# Mutating an antibody Fv against a PepSY domain-containing protein

Target, a PepSY domain-containing protein from Pseudomonadota (possibly one domain of it): MKPILASLTLAFLAAAATQPAHADRMRCAPVPAGQWMAIEKVIAKAEALGYTVRETKKDDGCWKVKGFDRNGAKVSIYLDPASGEIVR

Starting Fv: VH: QVQLVQSGAEVKKPGASVKVSCKAFGYTFIYNDIHWVRQAPGQGLEWVGWILPGSGGANYAQKFQGRVTMTRDTSISTAYMELSRLRSDDTAVYYCARNEDDDWWLPIWGQGTMVTVSS VL: DIQMTQSPSSVSASVGDRVTIACRASESISKDLNWYQQRPGKAPQLLIYAASFLQSGVPSRFSGSGSGTDFTLTINSLQPEDFATYYCQQDYTSHDTFGGGTKLEIK

The two are predicted to dock like this:
Amino acid sequence: MKPILASLTLAFLAAAATQPAHADRMRCAPVPAGQWMAIEKVIAKAEALGYTVRETKKDDGCWKVKGFDRNGAKVSIYLDPASGEIVR
Amino acid sequence: QVQLVQSGAEVKKPGASVKVSCKAFGYTFIYNDIHWVRQAPGQGLEWVGWILPGSGGANYAQKFQGRVTMTRDTSISTAYMELSRLRSDDTAVYYCARNEDDDWWLPIWGQGTMVTVSS
Amino acid sequence: DIQMTQSPSSVSASVGDRVTIACRASESISKDLNWYQQRPGKAPQLLIYAASFLQSGVPSRFSGSGSGTDFTLTINSLQPEDFATYYCQQDYTSHDTFGGGTKLEIK
Repeated sequence: MKPILASLTLAFLAAAATQPAHADRMRCAPVPAGQWMAIEKVIAKAEALGYTVRETKKDDGCWKVKGFDRNGAKVSIYLDPASGEIVR
Repeated sequence: QVQLVQSGAEVKKPGASVKVSCKAFGYTFIYNDIHWVRQAPGQGLEWVGWILPGSGGANYAQKFQGRVTMTRDTSISTAYMELSRLRSDDTAVYYCARNEDDDWWLPIWGQGTMVTVSS
Repeated sequence: DIQMTQSPSSVSASVGDRVTIACRASESISKDLNWYQQRPGKAPQLLIYAASFLQSGVPSRFSGSGSGTDFTLTINSLQPEDFATYYCQQDYTSHDTFGGGTKLEIK
């Protein structure tokens, strides 16, 4: 009797395991401290996009901006520390 | 360890201005907003506005628009609220308050500054 | 701005009593409702955040409930230190609003 049933289940598990386990631990690629955009500039970029900013801090390798969107709804957004572009 | 320490009591005449200070200790001052809330004698709490020290940007309650200015000096971790064209009904204790990281609510309050406006 | 209405404006109660304080928002604020206690001559202190979560160090006799427009603060088995004024506050929008307060007095 062939153990092919066990091989088929391994193939399904391998396909399900293609998602990277580390994606949720760091949102932003590492950036040396001297290359981080200044907080005033990152707040200005968020405001230019229509956000009302209430808190900005370093989190998960990013600038995390917390506040309200242009519709007045609560949001948290992550900005790349070097470019200031929104991540995820 | 996180605390907010406010300036002392003020006595002002109608038509003057007052500037209340709020010095922050124990955290990175530029990250979190600072709210200002006042309370007239025997009355409830009234939100005045907030300032984000990282940018100096501020947001004011409509009632105070045009009379209040919120500023900060990041070199001494101090926020300010200035109220102009004072009236007797501006007599109140003025509090500063802040969130903790990732919070929307205000667990941390200064001790309050009494401002008395009288002829 | 969202208006917050508290009721009653005052209540007299005895040590050991159960007290319920209501707060109503002029429009839905989801669960973005906080409760503060203010003792005479003191700054307000946060009790309850996000409608129902106790701030660290707050006794379990305090509880909060509600969502949308109607919220309650309940104090089970009143203690002498609970005689104070209680405020609700919404943080749903960028313009916070406080309720008018409920003064809890000893009977």

The site spanned a helix bearing Ile39 and Ile43, strands rich in basic residues (Arg54, Lys57, Lys64, Lys66, Lys74), and loop residues including Val53 and Phe68. Binder residues are labelled heavy or light, and unlabelled residues are the target's. Numbering is sequential along each chain, not an antibody scheme.

All structures and binding effects here, however plausible, were predicted rather than measured. Each mutant was built on the best design so far, called the template.

## Heavy Gly54Ala

Heavy Gly54, in CDR-H2, only grazed Ile39, Glu40 and Ile43. After the mutation, predicted affinity was about level with the template, which was retained. The new methyl group rested on Ile39 while heavy Leu52 lost contact with Ile43, perhaps an even trade.

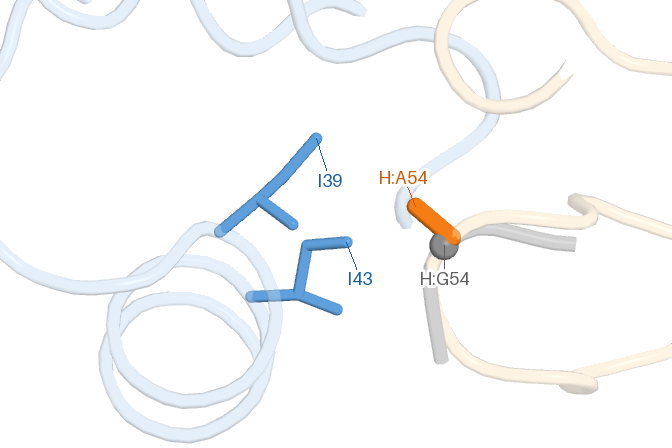
Heavy Gly54Ala beside Ile39 and Ile43, with the old residue gray, the new one orange and target residues blue. Here and below, any dashes link polar atoms that lie close in one sampled model; a bond that most other predictions lack is treated as absent in the text.

## Heavy Tyr31Ile and light Tyr92Leu

Heavy Tyr31, in CDR-H1, lay against Ile39, Thr56, Lys57 and Trp63 and shared a backbone hydrogen bond with Thr56. Light Tyr92, in CDR-L3, brushed Phe68, Gly72 and Lys74. Modelled with the target, the double mutant seemed a far weaker binder. It could not be placed reliably. Losing the more engaged heavy tyrosine was the likelier cause, though the mutations were not separated.

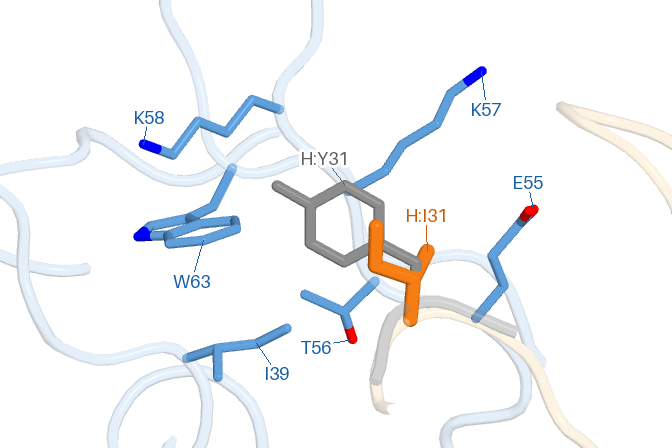
Heavy Tyr31Ile with Ile39, Thr56, Lys57 and Trp63.

## Heavy Asn32Asp

Heavy Asn32, in CDR-H1, made marginal contact with Arg54 and Glu55. Against the template, the mutant was computed as roughly equivalent and was not kept. The aspartate pressed against the like-charged Glu55, which lost its hydrogen bond from heavy Asn99, and some CDR-H2 packing disappeared. A new salt bridge from heavy Asp101 to Lys57 may have compensated.

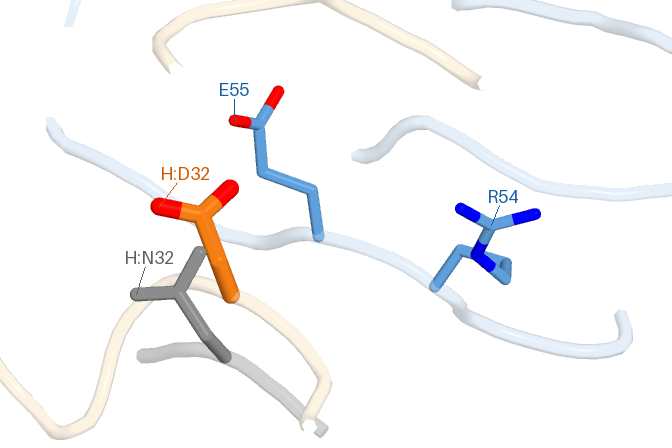
Heavy Asn32Asp with Arg54 and Glu55.

## Heavy Asp102His

Heavy Asp102, in CDR-H3, formed salt bridges with Lys57 and Lys64 and backbone hydrogen bonds with Glu55 and Lys66, while sitting near Glu55's negative charge. After the mutation, the binder showed a large predicted loss of affinity. No dependable pose emerged. Histidine probably surrendered the salt bridges without supplying enough in return.

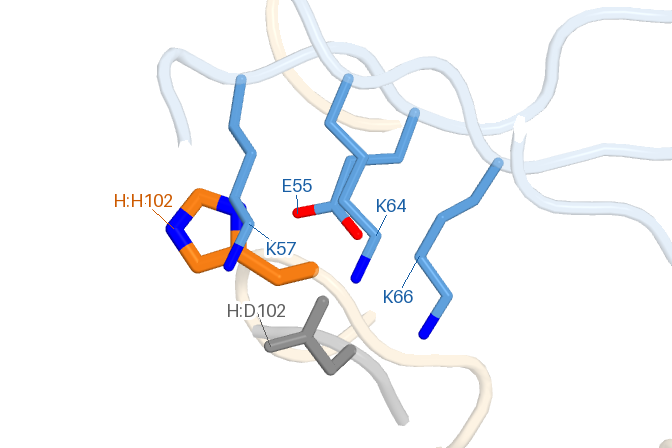
Heavy Asp102His with Glu55, Lys57, Lys64 and Lys66.

## Light Thr93Asn

Light Thr93, in CDR-L3, just reached Phe68. In the modelled complex, the mutant seemed to bind no differently, and the template stood. Asparagine merely skimmed Phe68 and Gly72, suggesting that neither side chain contributed much.

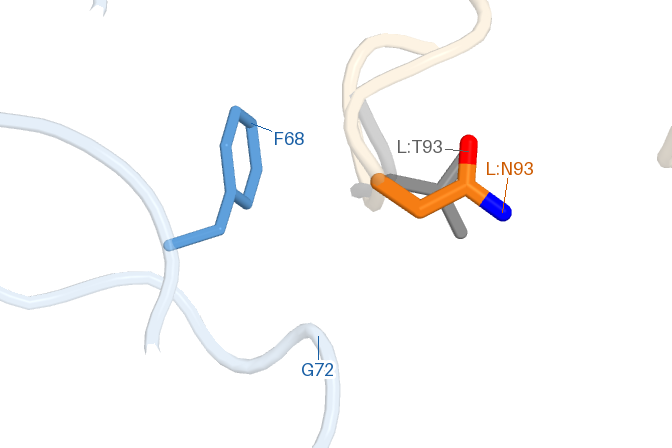
Light Thr93Asn with Phe68 and Gly72.

## Heavy Asp33Lys

Heavy Asp33, in CDR-H1, held Arg54 through a salt bridge, packing and a hydrogen bond between backbones. Relative to the template, the prediction was far worse. The complex was too uncertain to read, but the charge reversal presumably turned attraction to Arg54 into repulsion.

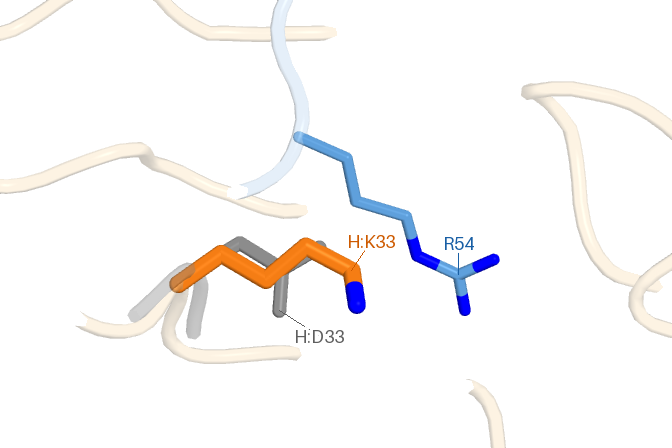
Heavy Asp33Lys with Arg54.

## Heavy His35Glu and heavy Asp103Ser

Heavy His35, in CDR-H1, hydrogen-bonded to Arg54, while heavy Asp103, in CDR-H3, scarcely met Glu55 and Lys66. After both mutations, the binder gained predicted affinity and became the template.

The glutamate formed a salt bridge with Arg54, and the serine made a backbone hydrogen bond with Lys66. Heavy Trp50 lost its packing on Val53, and backbone hydrogen bonds from heavy Asp102 to Lys66 and heavy Trp104 to Arg54 disappeared. Either the new charge pair or the removal of an acid near Glu55 could have helped, but neither mutation was tested alone.

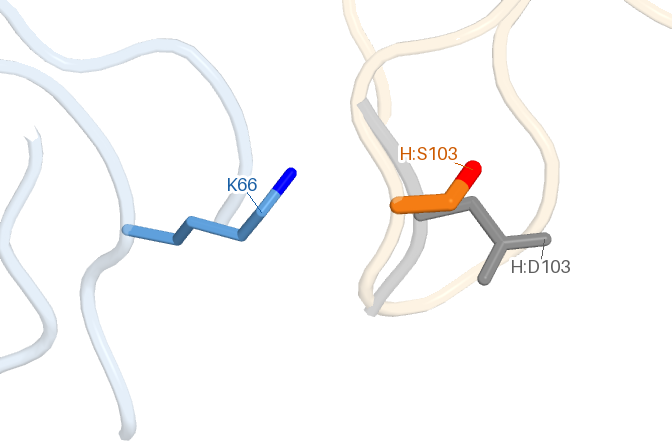
Heavy Asp103Ser with Lys66.

## Heavy Tyr31Met

Heavy Tyr31 still touched Ile39, Thr56, Lys57 and Trp63. Modelled in complex, the mutant appeared to bind far more weakly than the template. Methionine preserved the backbone bond and the packing on Thr56 and Trp63 but lost Ile39 and Lys57. New hydrogen bonds elsewhere, to Glu55 and Lys66, did not rescue it. A flexible chain was probably a poor substitute for the broad ring.

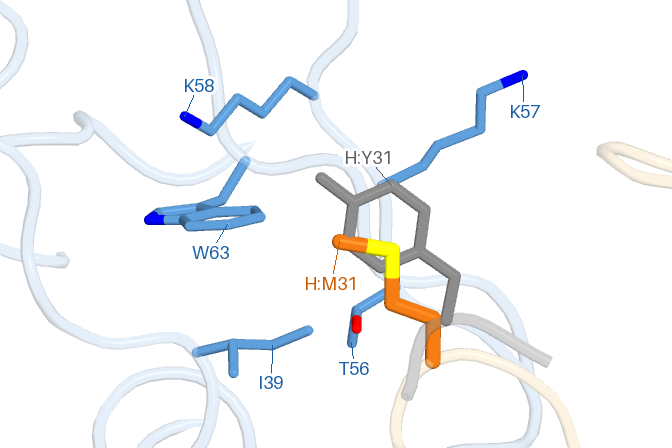
Heavy Tyr31Met with Ile39, Thr56, Lys57 and Trp63.

## Heavy Tyr31Ser

The same tyrosine, packed against Ile39, Trp63 and their neighbours, was changed to serine. The computed result was worse than the template. Serine kept only the backbone bond to Thr56, while heavy Asp102 lost its bridge to Lys57 and heavy Ser103 its bond to Lys66. Missing ring packing again seemed responsible, although the contacts did not explain why serine cost less than methionine.

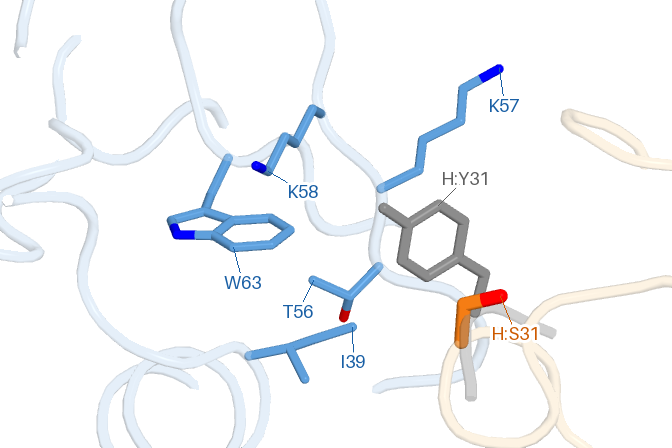
Heavy Tyr31Ser with Ile39, Thr56, Lys57 and Trp63.

## Heavy Leu52Pro and heavy Glu100Ile

Heavy Leu52, in CDR-H2, rested on Ile43, Val53 and Arg54, and heavy Glu100, in CDR-H3, grazed Glu55. After these mutations, predicted affinity fell far below the template's. There was no trustworthy pose. Proline may have removed hydrophobic contact and distorted the loop, but its share of the loss was unknown.

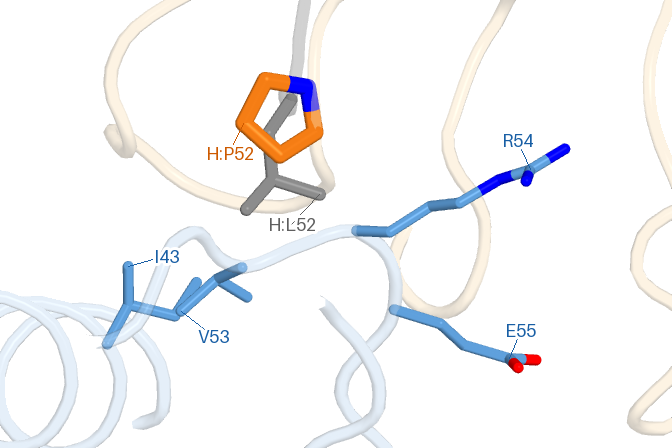
Heavy Leu52Pro with Ile43, Val53, Arg54 and Glu55.

## Light Ser94Asp

Light Ser94, in CDR-L3, lay against Phe68. The modelled mutant seemed a stronger binder and became the template. Aspartate kept that contact and added a salt bridge to Arg54, joining heavy Asp33 and heavy Glu35. This extra charge pairing was the likely source of the gain.

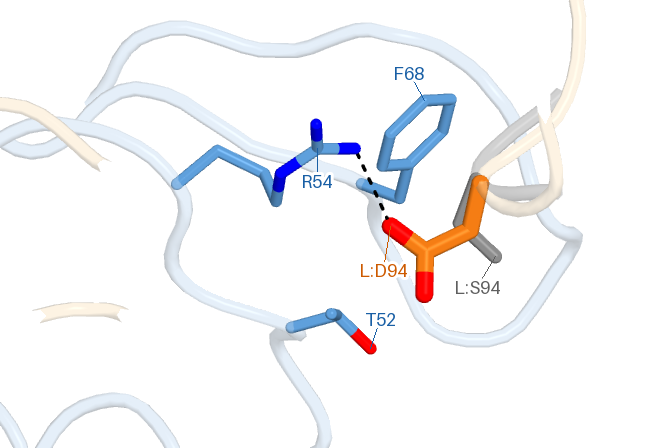
Light Ser94Asp with Thr52, Arg54 and Phe68.

## Heavy Asp33Lys on the updated template

Heavy Asp33 still bridged to Arg54, now alongside the added acids. Against this template, the mutant was computed as far worse. Lysine retained the packing and backbone bond with Arg54 and hydrogen-bonded to the Val53 backbone, but put a positive charge beside the arginine. Heavy Trp50 lost its packing on Arg54, and heavy Ser103 its bond to Lys66. The neighbouring acids apparently could not offset the reversal.

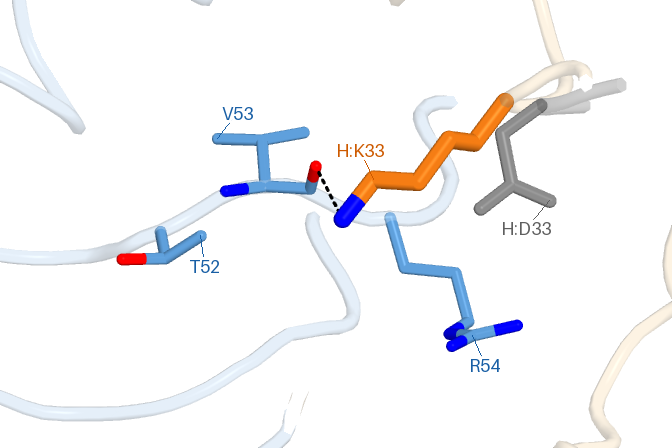
Heavy Asp33Lys with Thr52, Val53 and Arg54.

## Heavy Gly54Leu

Heavy Gly54 sat just within reach of Ile39, Glu40 and Ile43. With leucine there, the binder showed a large drop in predicted affinity. Its placement was unreliable. Since alanine had been tolerated, the space beside the helix may have admitted a methyl group but not a bulky branched chain.

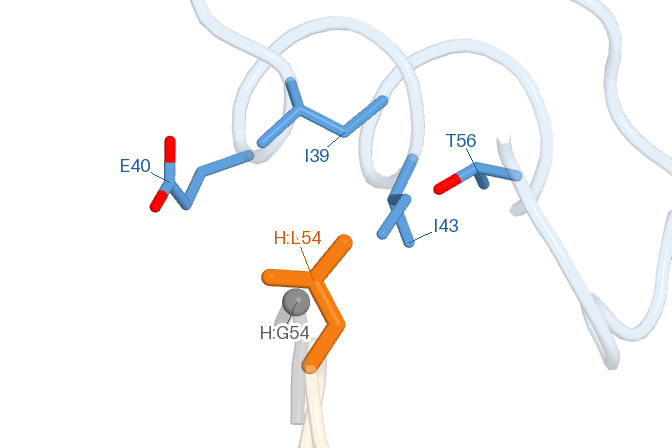
Heavy Gly54Leu with Ile39, Glu40, Ile43 and Thr56.

## Heavy Asp102Trp

Heavy Asp102 still paired with Lys57 and Lys64 and made a backbone hydrogen bond with the like-charged Glu55. Modelled with the target, the mutant appeared to bind more strongly and became the template.

Tryptophan gave up the salt bridges, kept the backbone bond and spread across Glu55, Thr56, Lys57, Lys64, Val65 and Lys66. Heavy Asn32 gained a hydrogen bond to Glu55 and heavy Leu52 gained packing on Arg54, while heavy Tyr31 lost Lys57. Lysines have long hydrocarbon stems on which an indole can rest. Histidine had also removed the charge near Glu55, albeit on an earlier template, so broad packing seemed a better explanation than relief of repulsion alone.

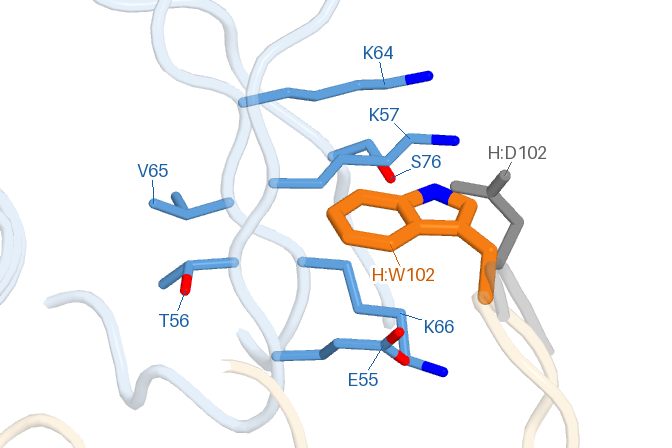
Heavy Asp102Trp with Glu55, Thr56, Lys57, Lys64, Val65 and Lys66.

## Heavy Trp104Asp and light Asp91Phe

Heavy Trp104, in CDR-H3, nestled among Arg54, Lys66, Gly67, Phe68 and Lys74. Light Asp91, in CDR-L3, held Lys74 by a salt bridge and a backbone hydrogen bond. Compared with the template, the prediction was far worse. No credible pose resulted. Loss of the aromatic packing, the charge pair or both could have been responsible.

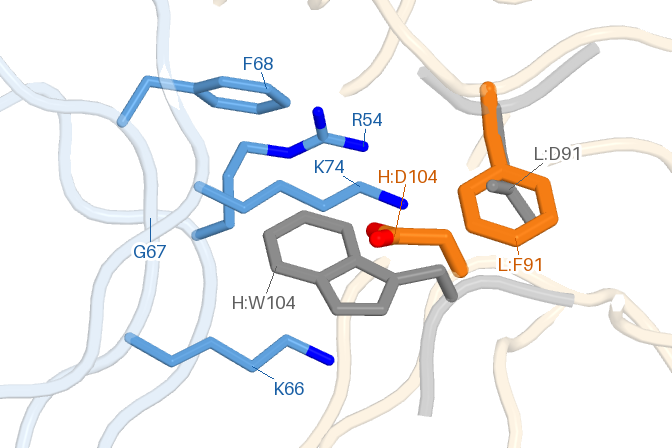
Heavy Trp104Asp and light Asp91Phe with Arg54, Lys66, Gly67, Phe68 and Lys74.

## Heavy Tyr31Met and heavy Leu52Val

Heavy Tyr31 contacted Ile39, Thr56 and Trp63, and heavy Leu52 contacted Ile43, Val53 and Arg54. After both mutations, expected affinity was far below the template's. Methionine only brushed Glu55 and Thr56, without the backbone bond, and valine retained just Arg54. Heavy Asp33 lost its backbone bond to Arg54 and heavy Ser55 left Ile43, though contacts formed elsewhere with Phe68, Lys66 and Glu55. The hold on the helix and adjacent strand had apparently loosened. Methionine alone had already been very costly, so valine's effect remained unclear.

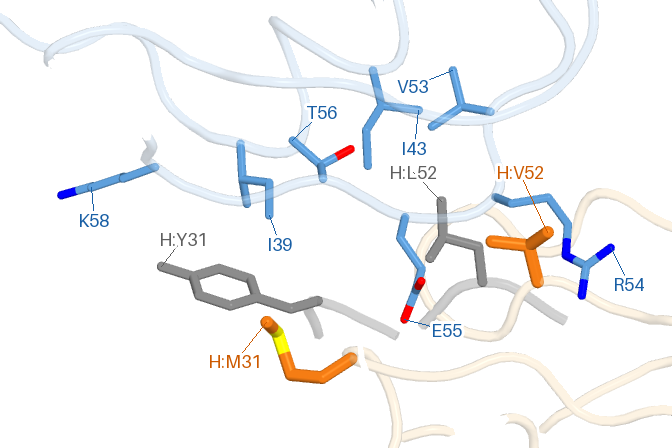
Heavy Tyr31Met and heavy Leu52Val with Ile39, Ile43, Val53, Arg54, Glu55 and Thr56.

## The final design and the target's preferences

The best design carried heavy His35Glu, heavy Asp103Ser, heavy Asp102Trp and light Ser94Asp. It was predicted to bind far better than the starting Fv, with a confidently modelled interface.

Final Fv: VH: QVQLVQSGAEVKKPGASVKVSCKAFGYTFIYNDIEWVRQAPGQGLEWVGWILPGSGGANYAQKFQGRVTMTRDTSISTAYMELSRLRSDDTAVYYCARNEDWSWWLPIWGQGTMVTVSS VL: DIQMTQSPSSVSASVGDRVTIACRASESISKDLNWYQQRPGKAPQLLIYAASFLQSGVPSRFSGSGSGTDFTLTINSLQPEDFATYYCQQDYTDHDTFGGGTKLEIK

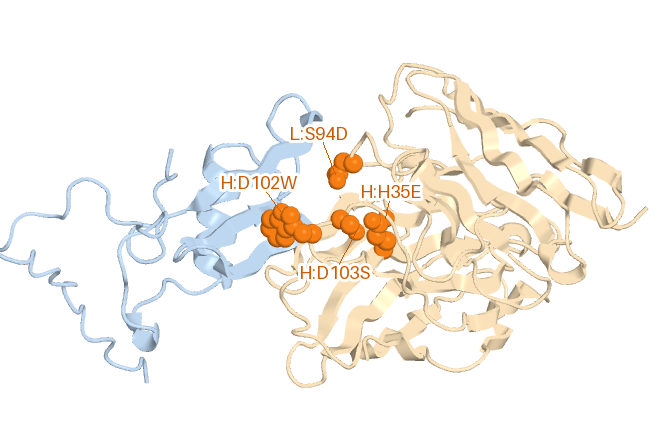
The final complex, with the target pale blue, the binder pale orange and the changed side chains as orange spheres.

The predictions favored acids around Arg54: heavy Asp33, light Asp94 and heavy Glu35, the last tested only together with heavy Ser103. They also favored large aromatics, with heavy Tyr31 against Ile39 and Trp63 and heavy Trp102 across the lysine-rich strands. Aromatic heavy Trp104, hydrophobic heavy Leu52 and acidic light Asp91, paired with Lys74, looked worth keeping, although they were changed only in double mutants.

The changes to avoid, by these predictions, were a positive charge at heavy 33, loss of the ring at heavy 31, leucine-sized bulk at heavy 54 and histidine at heavy 102. Overall, this basic surface favored charge pairing at Arg54 combined with broad aromatic packing beside it.